# Engineering an antibody Fv against a sulfate transporter

The target was a sulfate transporter from the Pseudomonas syringae group, or possibly one domain of it.

Target sequence: MPTPDDNQADATRVQIDGELTIYTVTELAARLLPQITGAARVEVDLSQVTEMDGAGLQLLAVIQREAGKTGTSLRMTGQSKAVTETFELCNPGVVL

Starting heavy (HC) and light (LC) chains, each numbered sequentially: VH: QVQLVESGGGVVRPGRSLRLSCAASGFSLSERDFNWVRQAPGKGLEWVAYIEPDGDEIYYRDSVKGRFTISRDDSKNTLYLQMNSLRTEDTAVYYCARAFDVEFLFGEVQATMHVWGLGTTVTVSS VL: DIVMTQSPLSLSVTPGEPASISCRSSQSLTLVDGFSSLDWYLQKPGHSPQLLIYLGSNRASGVPDRFSGSGSGTEYTLKISRVEAEDVGVYYCMQAHDPTPTFGQGTKLEIK

All structures and binding effects were computed predictions, not experimental measurements.

## CDR-H3 and the edge of CDR-L1

The first candidate carried HC D101V. The aspartate formed a salt bridge with target R41 and hydrogen bonds with target S73 and L74. With this edit, the binder was predicted to bind more tightly. Valine kept the backbone bonds to S73 and L74 but lost the side-chain interactions, suggesting that desolvating a charge here had cost more than those interactions repaid. This candidate became the parent sequence, which was replaced only when a candidate improved on it.

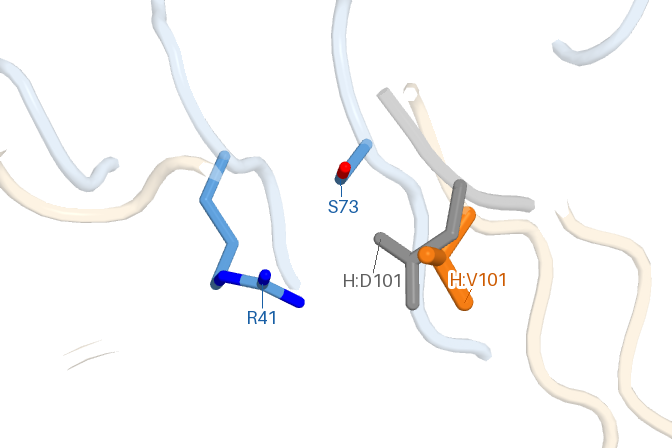
HC D101V, with the old side chain in gray, the new one in orange, and target R41 and S73 in blue. These views use one predicted model apiece and draw its polar contacts as dashes; the text follows the consensus of the predictions, so the two can differ.

The next candidate paired HC V102L with LC T30S. The valine rested against target Q64, while the threonine had no stable contact. According to the prediction, the pair made the binder no better or worse at holding the target. Leucine met target L74 instead, apparently an even trade, and serine stayed free.

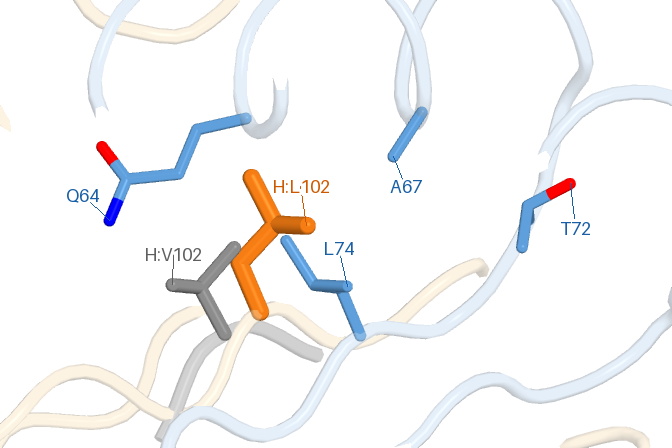
HC V102L beside target Q64, A67, T72 and L74.

LC T30L replaced the same unengaged threonine. This variant was expected to bind about as tightly as the parent sequence. Leucine also found no lasting partner, so the position probably lay outside the interface.

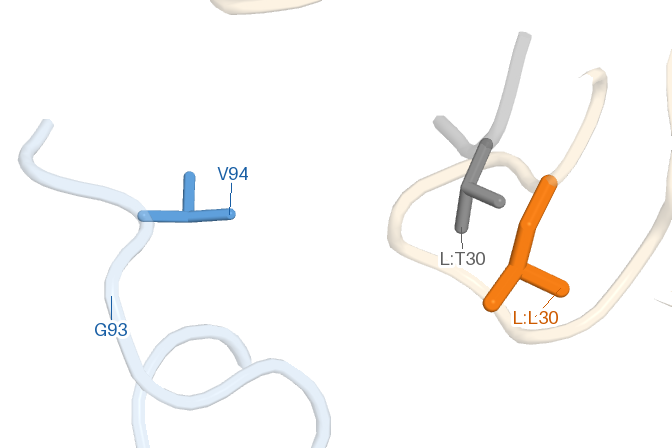
LC T30L with target G93 and V94.

## CDR-H1 and the base of CDR-H3

HC R32L, HC R98Y and LC F35I came together. HC R32 lay against target A40 and hydrogen-bonded to the target G71 backbone, HC R98 grazed target T70 and G71, and LC F35 contacted target A61 and Q64. With these edits, predicted binding was far looser. HC L32 lost both contacts, HC Y98 only brushed G71, and LC I35 met target A61 and R65. Losing the arginine's hydrogen bond was a plausible cause, though not an isolated one.

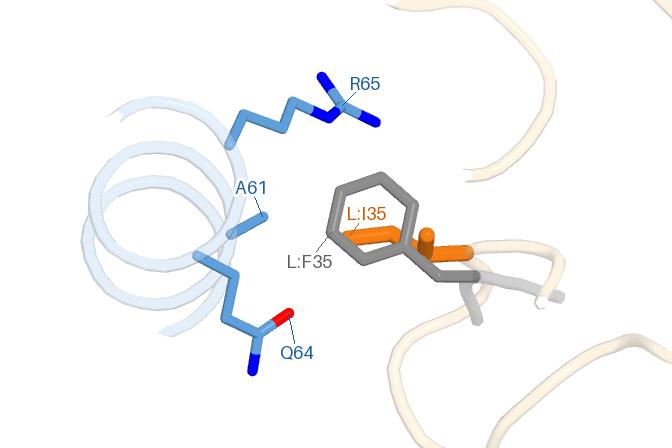
LC F35I beside target A61, Q64 and R65.

HC R32Y, P53L and R98P replaced both arginines again, along with a proline that skimmed target R41. The prediction made this binder far worse at holding the target. HC L53 settled against R41, but HC Y32 scarcely reached target A40 and G71, and HC P98 made no stable contact. Beyond the lost hydrogen bond, proline may have distorted the base of CDR-H3.

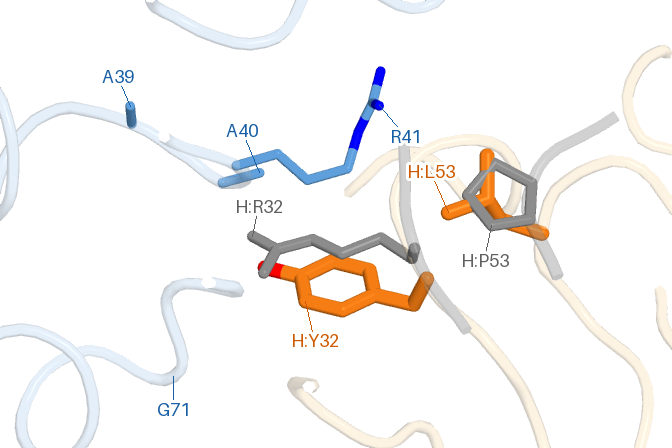
HC R32Y and P53L near target A40, R41 and G71.

## The CDR-H3 tip and CDR-L1

HC L105Q replaced a leucine lying against target M76 and T77. The variant was modelled as binding about as tightly as the parent sequence. Glutamine made a backbone-to-backbone hydrogen bond with M76 and bonded to the target G78 backbone, perhaps offsetting the lost packing.

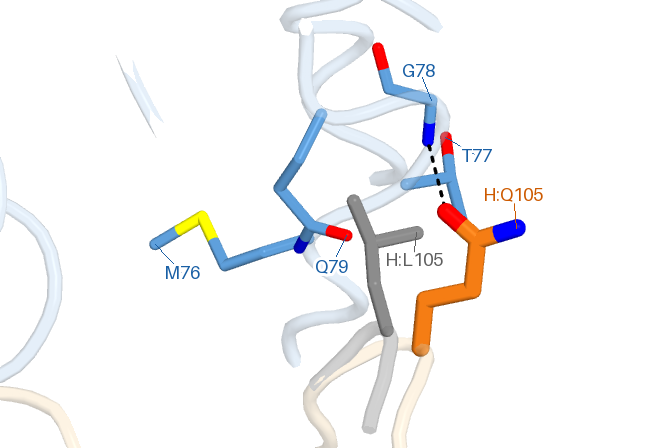
HC L105Q along target M76, T77, G78 and Q79.

HC R32F was combined with LC L31E and V32F. The arginine held target A40 and G71, the leucine grazed target N91, and the valine touched target V94 while its backbone bonded to N91. With these edits, the binder was computed to bind far more loosely. HC F32 kept only A40, LC E31 had no stable partner, and LC F32 exchanged V94 for target F87. HC E31 also lost its salt bridge to target R41. The missing G71 bond was again a likely contributor.

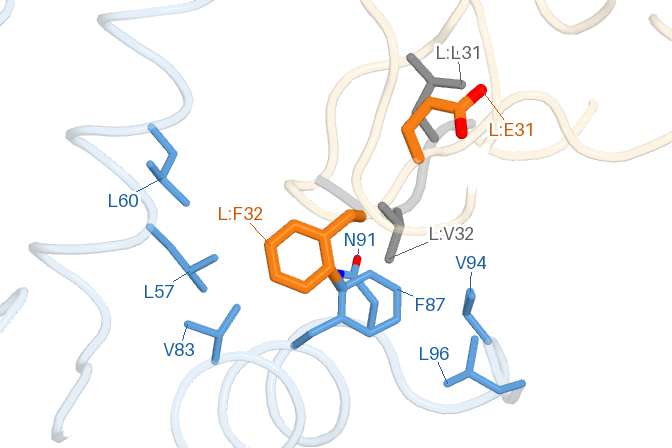
LC V32F and L31E near target F87, N91 and V94.

HC L105V came with LC L31G and D33S. The old residues respectively contacted target M76 and T77, brushed target N91, and hydrogen-bonded to target Q64. According to the prediction, the binder held the target no better or worse. HC V105 met target M76, Q79 and F87, LC G31 had no lasting contact, and LC S33 skimmed F87. New packing may have balanced the lost bond.

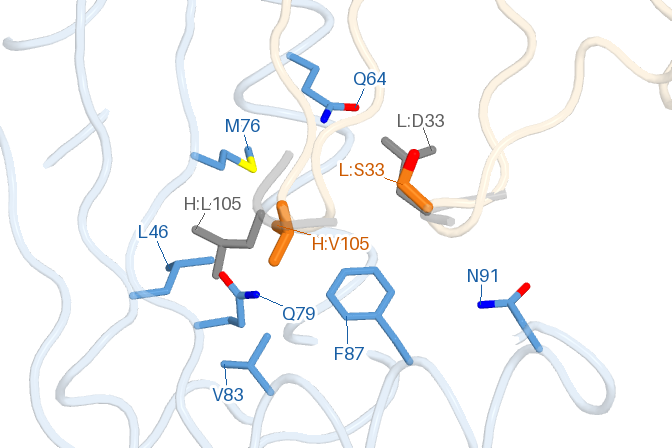
HC L105V and LC D33S among target Q64, M76, Q79 and F87.

## The CDR-H3 stem and neighboring loops

Another candidate combined HC F27G, HC V101Q and LC L55S. The phenylalanine had no stable contact, the valine's backbone bonded to target S73 and L74, and the leucine grazed target Q64. This variant was predicted to bind about as tightly as the parent sequence. Glycine and serine did not engage the target, and glutamine kept both bonds, suggesting that HC 101 favored a neutral side chain rather than valine specifically.

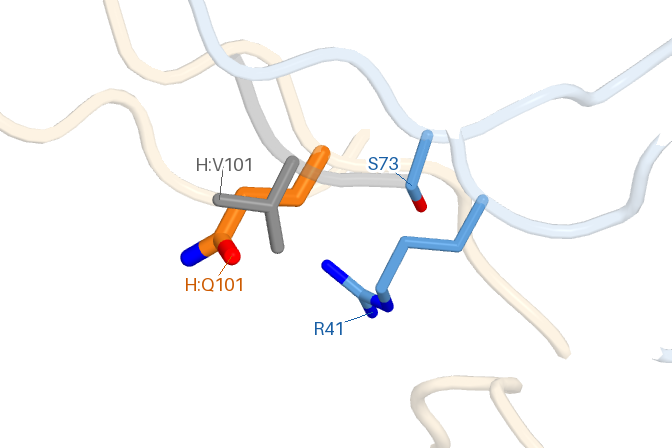
HC V101Q beside target R41 and S73.

HC F100Y added a hydroxyl to a ring covering target G68, G71 and T72. With this edit, modelled binding matched that of the parent sequence. Tyrosine covered the same residues, so the hydroxyl apparently added little.

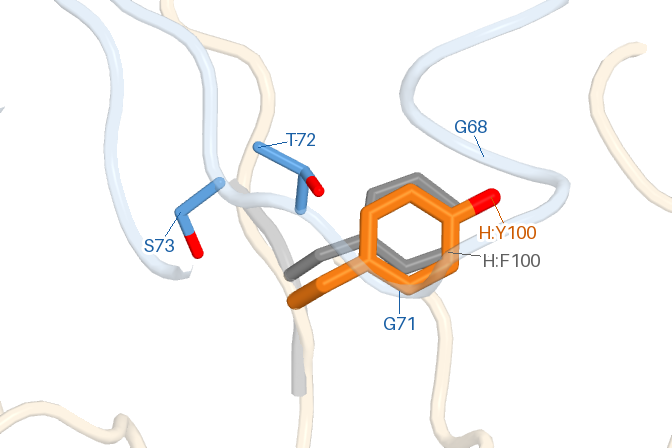
HC F100Y with target G68, G71, T72 and S73.

HC F100S removed that ring, alongside LC Y54H and N58E. The tyrosine contacted target R65 and G68 and bonded to the backbone of target R65 and K69; the asparagine leaned on R65. The prediction left the binder no better or worse at holding the target. Serine kept target G71 and T72, histidine kept G68, and glutamate kept R65. New contacts elsewhere, including a hydrogen bond from HC D33 to target S73, may have compensated for the losses.

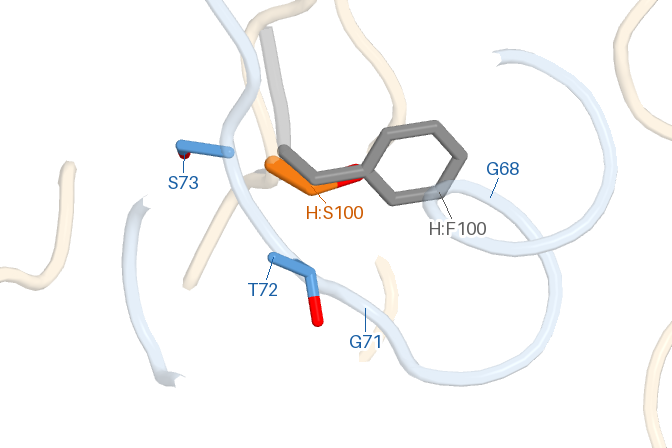
HC F100S with target G68, G71, T72 and S73.

HC D33N, HC F100L and LC F35W altered a salt bridge to target R41, the same ring, and a contact with target A61 and Q64. The variant was expected to bind about as tightly as the parent sequence. Asparagine lost the bridge, leucine retained the ring's contacts, and tryptophan met target A61 and R65, bonding to the A61 backbone. The binder also shifted, giving HC R32 and R98 possibly compensating salt bridges to target D5.

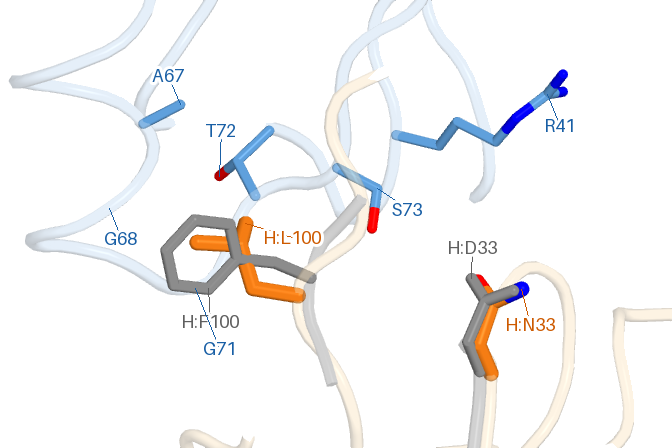
HC F100L and D33N near target R41, G68, G71 and S73.

HC R98D reversed the charge of a residue that only brushed target T70 and G71. With this edit, the binder was predicted to bind more loosely. Aspartate made no stable contact, but so small a loss hardly explained the result. Since the tyrosine and proline candidates also fared poorly, arginine may have supported the loop's shape or charge balance.

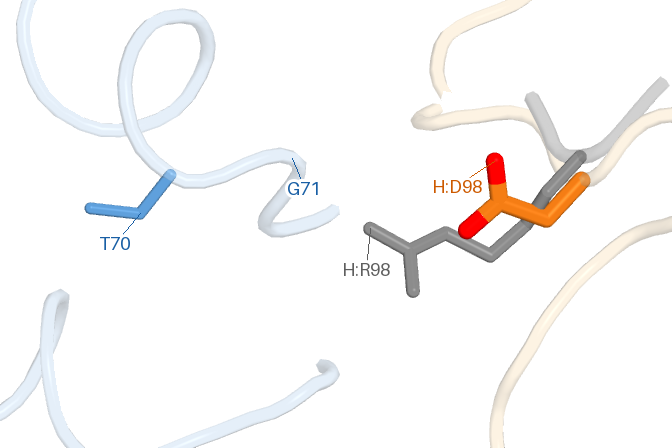
HC R98D near target T70 and G71.

## The target's helices and adjoining strands

HC P53Y was paired with LC D33L. The proline skimmed target R41, and the aspartate hydrogen-bonded to target Q64. According to the prediction, the pair made the binder better at holding the target. Tyrosine lay against R41, while leucine nestled among target L57, L60, A61 and F87 and bonded through its backbone to target N91. Covering this hydrophobic patch, which serine had only grazed, probably helped, although neither edit was tested alone. Both entered the parent sequence.

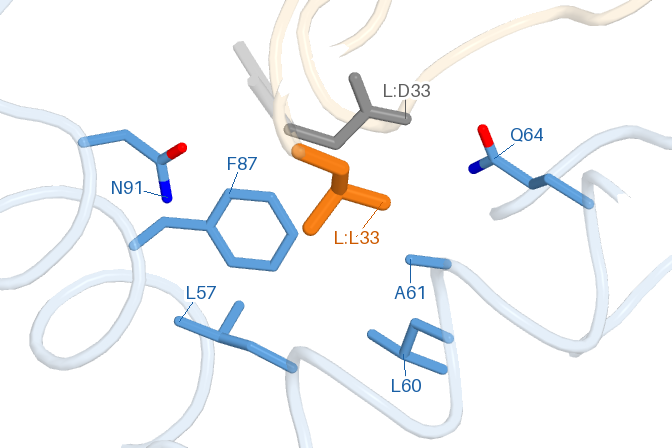
LC D33L among target L57, L60, A61, Q64, F87 and N91.

HC L105Q returned with LC N58E and A96S. The leucine now touched target L46, M76 and F87, the asparagine leaned on target R65, and the alanine had no stable contact. This variant was predicted to bind more tightly than the parent sequence. Glutamine again bonded to the target backbone at M76 and G78, glutamate stayed on R65, and serine remained unengaged. HC F104 took up packing against M76 and F87, perhaps covering for the leucine. L105Q alone had been neutral in the earlier parent sequence, so no single edit could be credited. All three were carried forward.

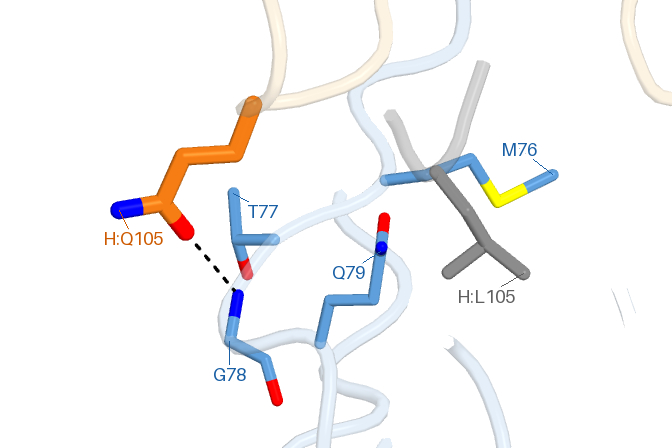
HC L105Q along target M76 to Q79, with the old binder laid onto the new pose.

HC E31D, HC V102L and LC F35L followed. The glutamate grazed target A40 and R41, the valine touched target Q64 and L74, and the phenylalanine contacted target A61 and Q64. With these edits, computed binding was looser. Aspartate met R41, both leucines kept the old contacts, and LC L35 added target R65, none of which explained the decline. Hydrophobic contacts lost elsewhere, at target L57, F87 and V94, may have mattered.

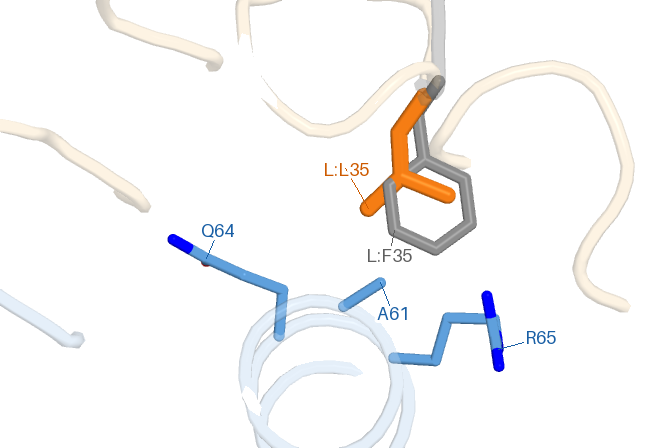
LC F35L beside target A61, Q64 and R65.

HC E103R was combined with LC V32Y and Y54L. The glutamate's backbone paired with target L74 and M76, the valine engaged target F87, N91 and V94, and the tyrosine touched target G68 and bonded to the target backbone at R65 and K69. The prediction made this binder worse at holding the target. Arginine kept the pairing but sat close to target R75. LC Y32 lost F87 and the N91 hydrogen bond, and LC L54 kept only G68. Charge repulsion and lost bonds could both have contributed.

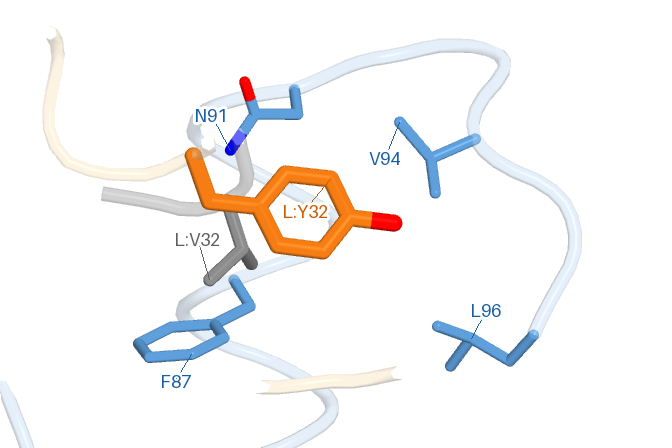
LC V32Y near target F87, N91, V94 and L96.

## The whole interface

The best design carried HC P53Y, D101V and L105Q with LC D33L, N58E and A96S. It was predicted to bind far more tightly than the starting design, through a confidently modelled interface.

Final sequence: VH: QVQLVESGGGVVRPGRSLRLSCAASGFSLSERDFNWVRQAPGKGLEWVAYIEYDGDEIYYRDSVKGRFTISRDDSKNTLYLQMNSLRTEDTAVYYCARAFVVEFQFGEVQATMHVWGLGTTVTVSS VL: DIVMTQSPLSLSVTPGEPASISCRSSQSLTLVLGFSSLDWYLQKPGHSPQLLIYLGSERASGVPDRFSGSGSGTEYTLKISRVEAEDVGVYYCMQSHDPTPTFGQGTKLEIK

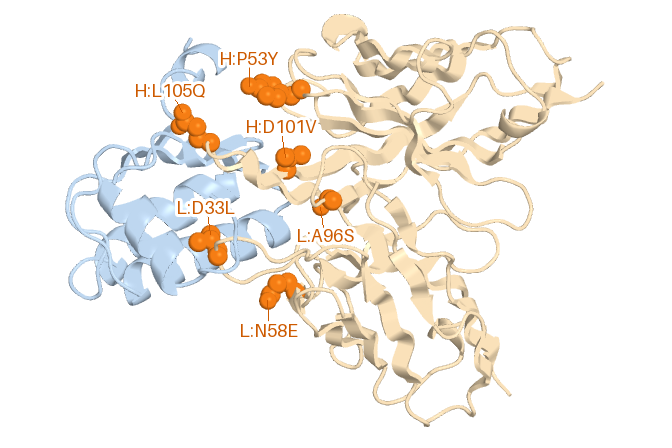
The final complex, with the target pale blue, the binder pale orange, and side chains that differ from the start as orange spheres.

The predictions favored a CDR-H3 whose backbone paired with target S73 to M76, with a neutral side chain at HC 101 and, in combination, glutamine at HC 105. They favored hydrophobic residues at HC 104, HC 106, LC 32 and LC 33 around target F87, with LC L33 also reaching target L57, L60 and A61. HC Y53 against target R41 accompanied that leucine. LC 30 and HC 100 tolerated varied side chains.

The predictions argued against replacing HC R32 or R98 and against placing a positive charge at HC 103 beside target R75, although of these only HC R98D was tested alone.